# Fitting an antibody to the strands of a multiubiquitin domain

An aspartate sits on a strand of the target, with an antibody tyrosine lying against it and an arginine pairing with its charge. Around it, other acidic side chains mingle with nonpolar ones. This surface belongs to a multiubiquitin domain-containing protein from the Burkholderia cepacia complex, and the sequence shown may be just one of its domains.

Target sequence: MNQTGTEAAETLRPEQHKVYVNTEEKIVEGKFLAFQEVVKLAFPDGPFGDRIVYSVLYHYEHETQEYTLDKGQKVEVRNGMVFDVDNADRS

Starting antibody Fv, with heavy and light variable domains: VH: EVQLVQSGAEVKKPGESLKISCKGSGYTFTKFYIGWVRQMPGKGLEWMGIIYTFINGARYSPSFQGQVTISADKSISTAYLQWSSLKASDTAMYYCARRQGPSGKNLFWGQGTLVTVSS VL: DIQMTQSPSSLSASVGDRVTITCRASQSINNFLNWYQQKPGKAPKLLIYAASNLQSGVPSRFSGSGSGTDFTLTISSLQPEDFATYYCQQSNNSPYTFGQGTKVEVK

The two are predicted to dock like this:
């Protein structure tokens, strides 16, 4: 937690990581992010339910490979990770 | 109103460099990604790569890795596709497309830029 | 890379016909499959996203179905403006590959 004057640079504690979720910077804590945690970061109010399918793609800051994070999985968090999250109604 | 306006048609010779542009308007540029698609004359659509505009991070299809450079200048809401040395086989229509997430929702296409490389 | 195979490559149809185009992915893409229409000299136009969701402004005669690896675009009653080339594209994994296209021609 950084709490400084009017123009403070953000300072991360060792257990904190800066990631991007749908273009927005997020500060997360811990070694891992689970699928549902990433979904909630992107869509805190849903929609949720059996008819809603979420897709979570991610890549590491300096890598060209993109990965899928599947429901029920988690990923090791690193600074600069980019998450791309969307949903669709299953019909 | 969302618009993606691409730069005009180009006629080039093999070996020349080229940088074509895709300017977004009517939306917040850094909230959407810009993909590039090639269509050779009489052929189908080929996904080339994407620019994550908010971090200026490019990702490429393996077929295009090292063949082109994708970049953006978010201060003017513009994405670029660039060749250092054109080949006759680069003759094609090039489209930019706005993308937000995996579902394709809110996807929007530019009008295309015809690149002709005569040899 | 996920390969997308469309069938047929072309078809001839009359106004009023029911037209069905299929798209098969080489591995599961869940339901993240888009359908586009393209007319000569024009940019592609999104019809269906996420397999079955109709894009705003697209006529209800267009519908999509499927999940996993097998997907279908249906035009329930072909109209004169529907003669075009149709492409599927998976958006589950980079690179976001297209099918080879299906040309729908006047019979």
């Amino acid at each position: 937690m950084n709490q400084t004057g009017t123009e403070a640079a953000e300072t991360l504690r060792p257990e904190q990581h800066k990631v991007y979720v749908n273009t927005e910077e997020k500060i997360v804590e811990g070694k891992f992010l689970a699928f549902q945690e990433v979904v909630k970061l992107a869509f805190p109010d849903g929609p949720f339910g059996d008819r809603i399918v979420y897709s979570v793609l991610y890549h590491y800051e300096h890598e060209t490979q993109e990965y899928t994070l599947d429901k029920g999985q988690k990923v090791e968090v690193r600074n600069g990770m980019v998450f791309d999250v969307d949903n669709a109604d299953r019909s | 109103e969302v618009q993606l306006v691409q730069s005009g048609a180009e006629v080039k010779k093999p070996g020349e460099s080229l940088k074509i542009s895709c300017k977004g308007s009517g939306y917040t540029f850094t909230k959407f990604y810009i993909g590039w698609v090639r269509q050779m004359p009489g052929k189908g659509l080929e996904w080339m790569g994407i620019i994550y505009t908010f971090i200026n991070g490019a990702r490429y299809s393996p077929s295009f890795q090292g063949q082109v450079t994708i970049s953006a200048d978010k201060s003017i809401s513009t994405a670029y596709l660039q060749w250092s040395s054109l080949k006759a086989s680069d003759t094609a229509m090039y489209y930019c497309a706005r993308r937000q997430g995996p579902s394709g929702k809110n996807l929007f296409w530019g009008q295309g830029t015809l690149v002709t490389v005569s040899s | 890379d996920i390969q997308m195979t469309q069938s047929p490559s072309s078809l001839s149809a009359s106004v009023g016909d029911r037209v069905t185009i299929t798209c098969r992915a080489s591995q599961s893409i869940n339901n993240f499959l888009n359908w586009y229409q393209q007319k000569p000299g024009k940019a592609p136009k999104l019809l269906i996203y996420a397999a079955s969701n109709l894009q705003s402004g697209v006529p209800s005669r267009f519908s999509g179905s499927g999940s996993g690896t097998d997907f279908t675009l249906t035009i329930s009653s072909l109209q004169p403006e529907d003669f075009a080339t149709y492409y599927c594209q998976q958006s589950n994994n980079s690179p976001y590959t297209f099918g080879q296209g299906t040309k729908v021609e006047v019979k």

Numbering runs sequentially along each chain. All structures and binding effects described here come from computation, and none has been measured in a laboratory. Each variant makes a swap in the baseline, the best design so far, and is compared with it.

## 1. Heavy K105L

What happens when heavy K105L puts leucine in place of a CDR-H3 lysine? The swap is predicted to be severely damaging. The lysine only grazes target D86 and N87, yet with leucine the antibody cannot be placed reliably on the target. A positive charge near D86 may matter more than such slight contact suggests.

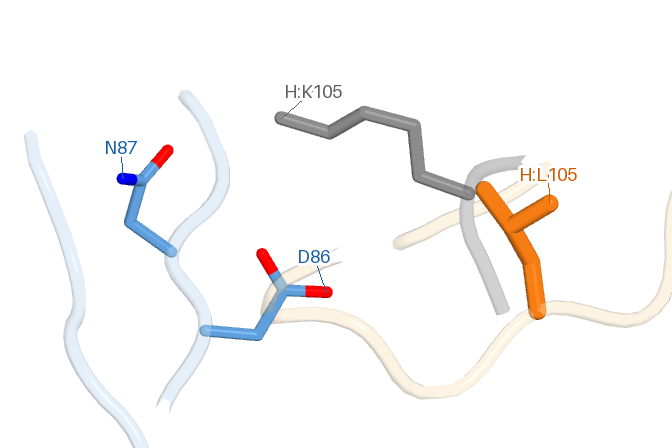
Heavy K105L is laid onto the earlier pose, with the old side chain gray, the new one orange, and target D86 and N87 blue. These views use one predicted model apiece and draw its polar contacts as dashes; some don't hold up in repeat predictions, and the text doesn't count them.

## 2. Heavy P102F

How does CDR-H3 respond to the aromatic ring of heavy P102F? This variant is less likely to bind, by the model. Proline rests against target S55, L57 and D86, whereas phenylalanine yields no trustworthy pose. Because proline restricts its own backbone, it may be shaping the loop as well as filling space.

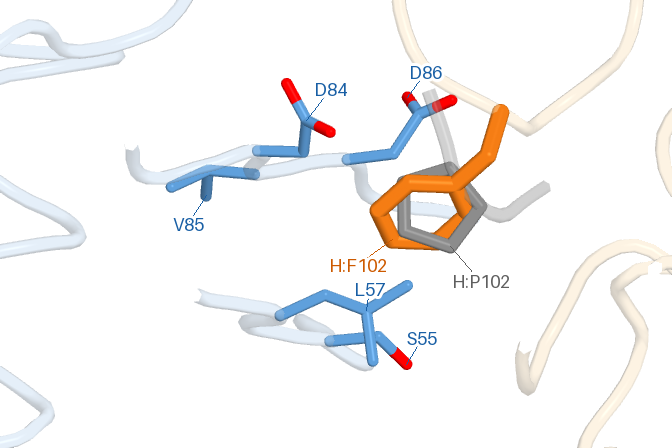
Heavy P102F is shown with target S55, L57, D84, V85 and D86.

## 3. Light F32R

What comes of trading a ring for a charge in CDR-L1, with light F32R? The trade is predicted to be advantageous, and it enters the baseline. Phenylalanine lies against target V53, Y54 and S55, while arginine forms a salt bridge with target D70.

Elsewhere, heavy P102 gains contact with target V85, although some interactions go, including the hydrogen bond from light N93 to target T68. The new charge pair plausibly outweighs these losses.

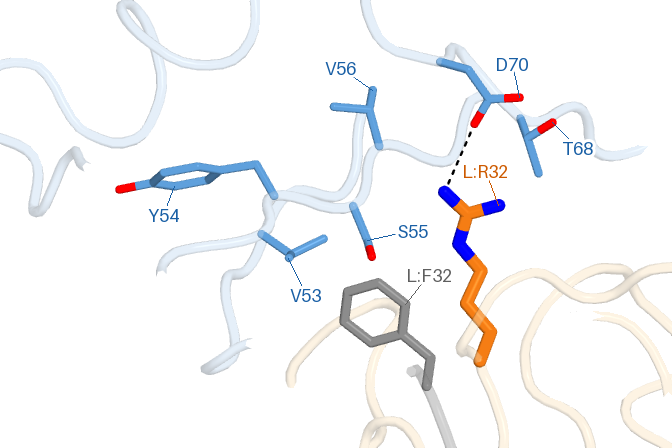
Light F32R appears beside target V53, Y54, S55 and D70.

## 4. Heavy Y52W

Does the larger ring of heavy Y52W suit CDR-H2? By the model, the variant is far less likely to bind. Either ring leans on target H59, but with tryptophan, heavy Y33 loses its packing against target T23, as does light S94 against target E66. The extra bulk may disturb how both chains sit.

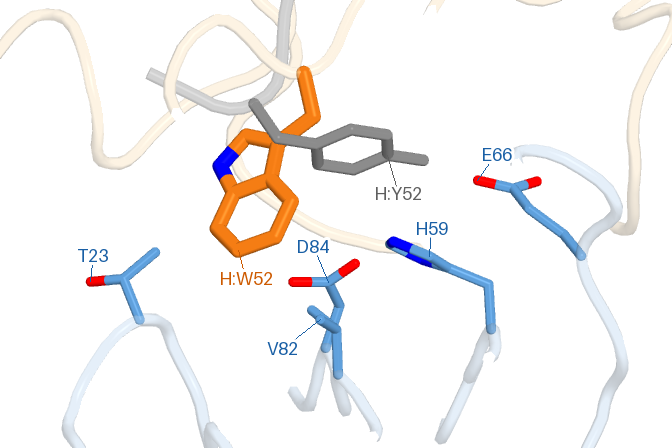
Heavy Y52W is drawn among target T23, H59, E66, V82 and D84.

## 5. Heavy S103R

What if heavy S103R adds a positive charge to CDR-H3? The effect is predicted to be strongly damaging. Serine hydrogen-bonds to target D86 through both backbone and side chain. Arginine forms salt bridges with target D84 and D86, hydrogen-bonds to S55 and lies along L57.

Meanwhile, heavy P102 comes away from target S55, light R32 loses target D70, and light N53 loses its bond to the target D89 backbone. The long side chain seems to win its contacts at the expense of others.

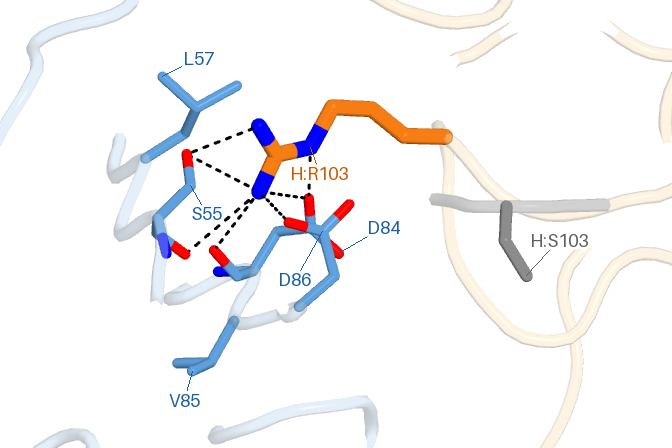
Heavy S103R is shown near target S55, L57, D84 and D86, with the old binder laid onto the new pose.

## 6. Heavy G57S

Does it matter if heavy G57S gives a CDR-H2 glycine a small side chain? The variant is more likely to bind, by the model, and becomes the baseline, with light F32R retained. Neither residue touches the target steadily, so contacts do not explain the gain. Serine might make the loop less flexible.

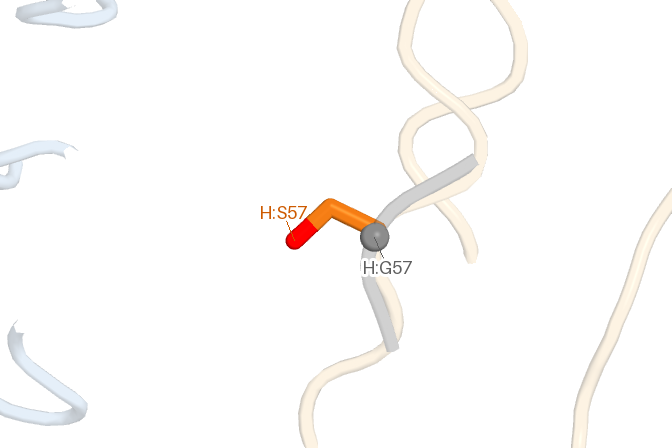
Heavy G57S is shown with no target residue close enough to draw.

## 7. Heavy S103K

How does lysine fare in CDR-H3, as heavy S103K? It is predicted to be highly damaging. Serine's hydrogen bonds to target D86 give way to a bond with target S55 and packing against L57. The pose shifts, and although light R32 gains a salt bridge to target D86, heavy P102 loses target S55 and V85. As with arginine, length may be the trouble.

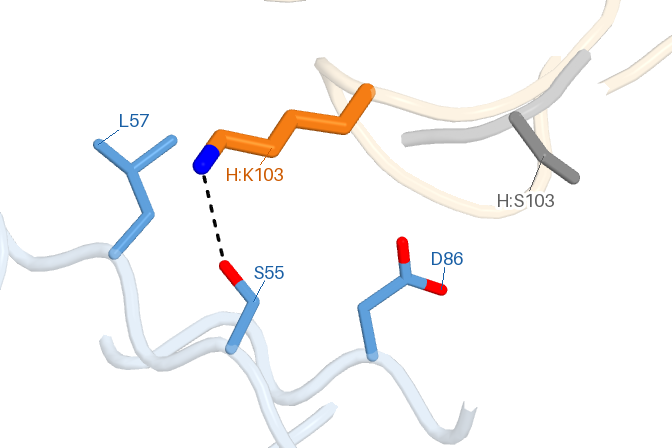
Heavy S103K appears with target S55, L57 and D86, the old binder overlaid on the new pose.

## 8. Heavy G101L

What does heavy G101L do at a glycine within CDR-H3? It leaves the antibody much less likely to bind, by the model. Glycine just brushes target D86, and the leucine variant has no dependable pose to inspect. The loop may need glycine's small size or its unusual backbone freedom.

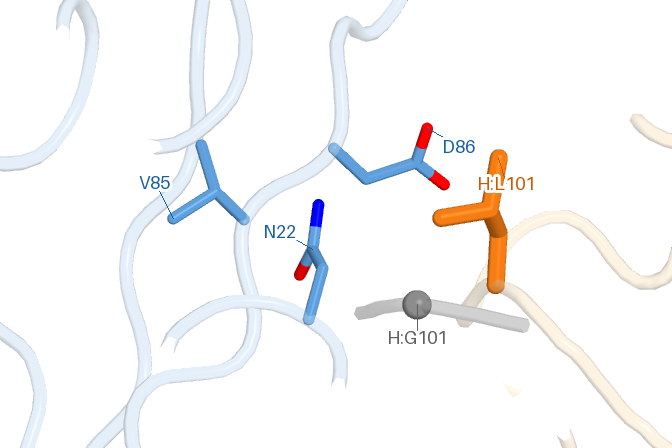
Heavy G101L is drawn near target N22, V85 and D86.

## 9. Heavy P102F

What does heavy P102F do now that light F32R and heavy G57S are present? It is predicted to be severely damaging. Phenylalanine covers the same target residues as proline, S55, L57 and D84 through D86, and adds a backbone hydrogen bond to D86. However, heavy S103 loses a hydrogen bond to that aspartate, and light R32 parts from target D70. Accommodating the ring appears to cost polar contacts.

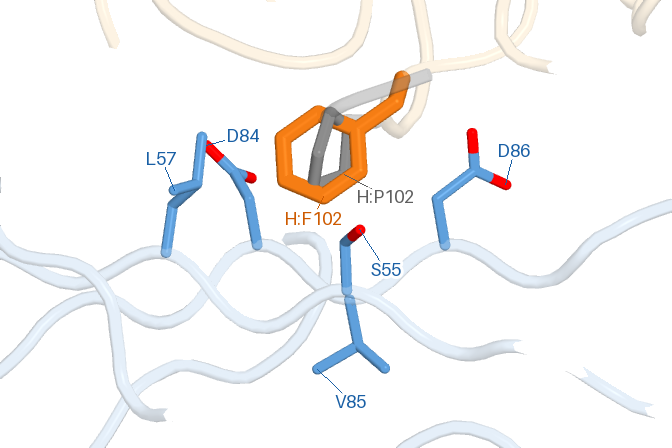
Heavy P102F is seen against target S55, L57 and D84 through D86.

## 10. Heavy N106R

And if arginine goes farther along CDR-H3, as heavy N106R? This swap is predicted to be advantageous and joins the baseline. Neither asparagine nor arginine keeps steady contact with the target, but the heavy G101 backbone gains a hydrogen bond to target D84. The benefit may be indirect, through loop shape or longer-range attraction to an acidic surface.

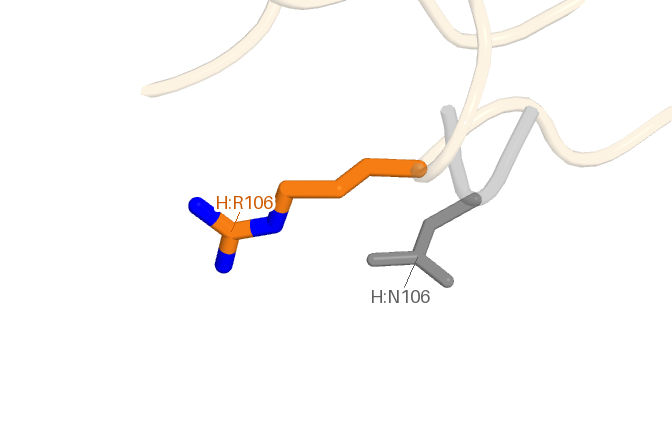
Heavy N106R appears with no target residue near enough to be included.

## 11. Heavy P102F

With heavy R106 in the loop, what is the effect of heavy P102F? The variant is far less likely to bind, by the model. The ring keeps most of proline's packing but misses target V85. Heavy R99 also loses its salt bridge to target D84, and heavy K105 its bond to the target N87 backbone, suggesting a disturbance along the loop.

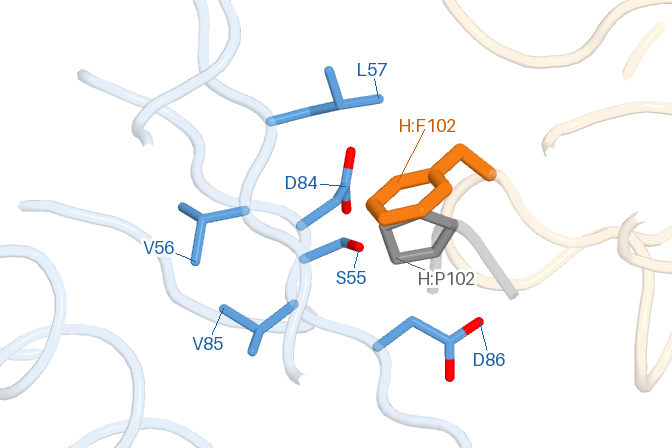
Heavy P102F is shown beside target S55, V56, L57 and D84 through D86.

## 12. Light N92R

What does light N92R bring to CDR-L3? It is predicted to be tolerated, with about the same result as the baseline, and is not kept. Asparagine skims target L57 and T68, whereas arginine settles against T68, bonds to it through its own backbone and pairs with target D70. Light R32 loses that same aspartate, so one salt bridge seems simply to replace another.

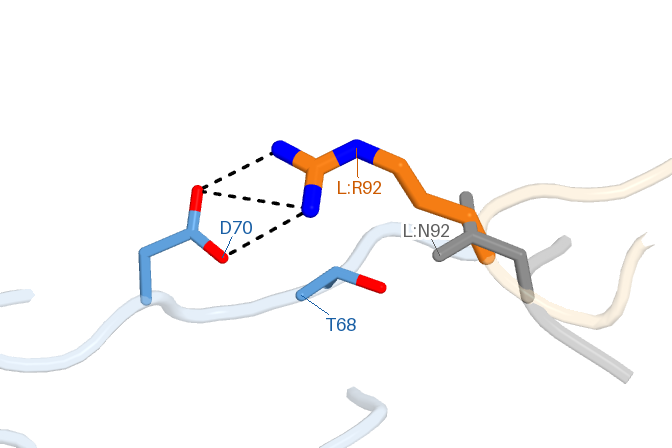
Light N92R is drawn with target T68 and D70.

## 13. Heavy P102I

Can a branched aliphatic residue stand in for proline, as in heavy P102I? The swap is predicted to be very damaging. Isoleucine picks up target V56 but gives up V85 and D86. The bond from heavy G101 to target D84 disappears, along with the pairing of light R32 and target D70. Nonpolar character alone apparently cannot replace proline's compact ring.

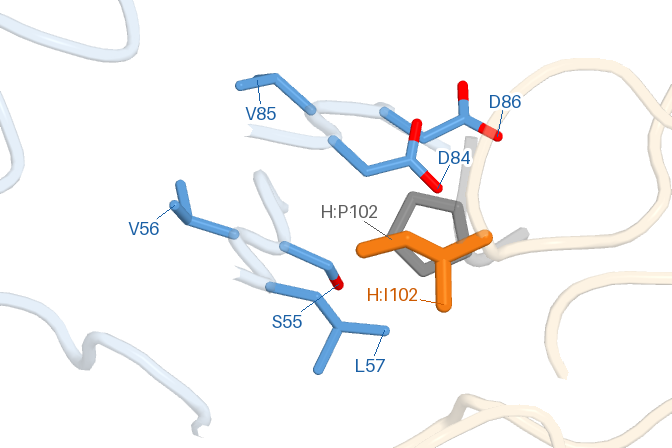
Heavy P102I appears among target S55, V56, L57 and D84 through D86.

## 14. Heavy S103T

What difference does the added methyl group of heavy S103T make? By the model, the variant is about as likely to bind, and the baseline keeps serine. Both residues nestle against target D86 and hydrogen-bond to it. Set beside arginine and lysine, this suggests a preference for a short side chain with a hydroxyl.

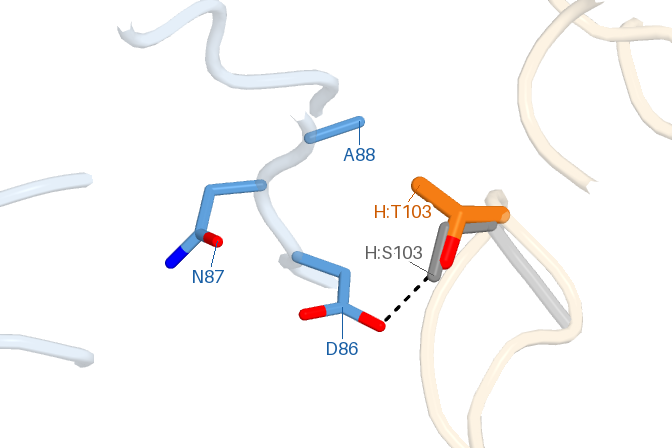
Heavy S103T is shown next to target D86, N87 and A88.

## 15. Light Y49L

How does a framework swap, light Y49L, play out? It is predicted to be strongly damaging. Leucine packs against target A88, which tyrosine hardly reaches, but heavy R99 loses its salt bridge to target D84 and light R32 lets go of target S55. Tyrosine may help support the neighbouring loops.

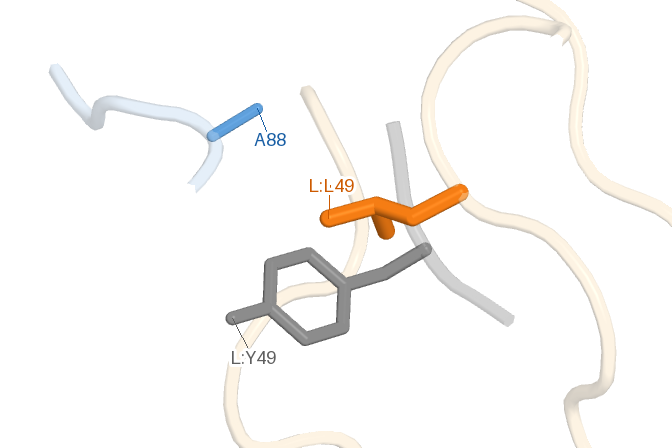
Light Y49L is drawn beside target A88.

## 16. Heavy F54S

What follows when heavy F54S makes a CDR-H2 position small and polar? The antibody is less likely to bind, by the model, so phenylalanine stays. Its ring covers target Y20, T23 and V82, while serine offers only a hydrogen bond to the T23 backbone. Heavy R59 also trades bonds with target H59 and E61 for contact with T64. The new bonds probably cannot repay the lost nonpolar packing.

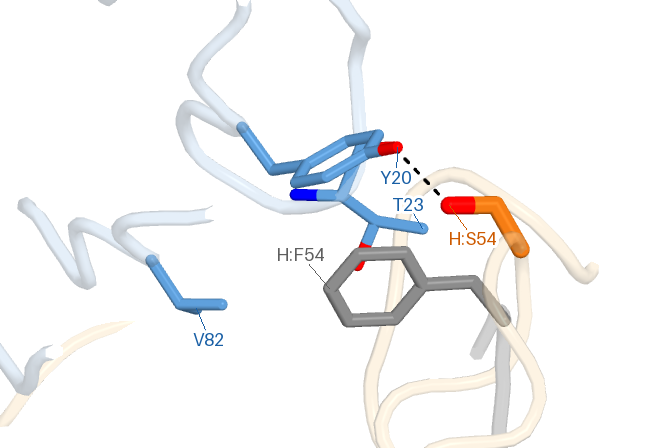
Heavy F54S is seen with target Y20, T23 and V82.

## What this target wants from a binder

The best design overall combines heavy G57S/N106R with light F32R. By the model, it is far more likely to bind than the starting antibody, and its interface is predicted with confidence.

Final sequences: VH: EVQLVQSGAEVKKPGESLKISCKGSGYTFTKFYIGWVRQMPGKGLEWMGIIYTFINSARYSPSFQGQVTISADKSISTAYLQWSSLKASDTAMYYCARRQGPSGKRLFWGQGTLVTVSS VL: DIQMTQSPSSLSASVGDRVTITCRASQSINNRLNWYQQKPGKAPKLLIYAASNLQSGVPSRFSGSGSGTDFTLTISSLQPEDFATYYCQQSNNSPYTFGQGTKVEVK

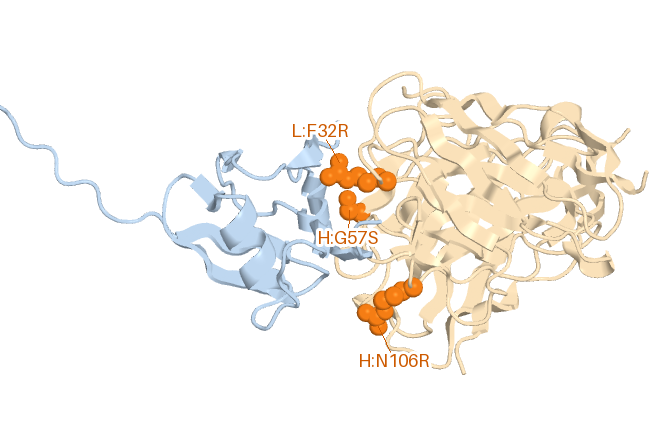
The whole final complex shows the target in pale blue and the binder in pale orange, with side chains that differ from the start as orange spheres.

The predictions favor positive charges facing the target's acids: heavy K31 at E24, heavy R99 at D84, heavy K105 at D86 and light R32 at D70. They also favor an aromatic ring at heavy 54 over target Y20 and V82. Tyrosines extend the modelled interface, with heavy Y33 on target D84, heavy Y52 on H59, and light Y96 on L57 and E66.

In CDR-H3, the preferred fit is compact, with glycine at heavy 101, proline at 102 and serine or threonine at 103. Heavy S57, heavy R106 and light Y49 are favored despite little or no direct contact.

The predictions argue against bulky residues at heavy 101 through 103, tryptophan at heavy 52, serine at heavy 54, and leucine at heavy 105 or light 49. Added positive charge appears most useful where it neither crowds CDR-H3 nor competes for an aspartate that already has a partner.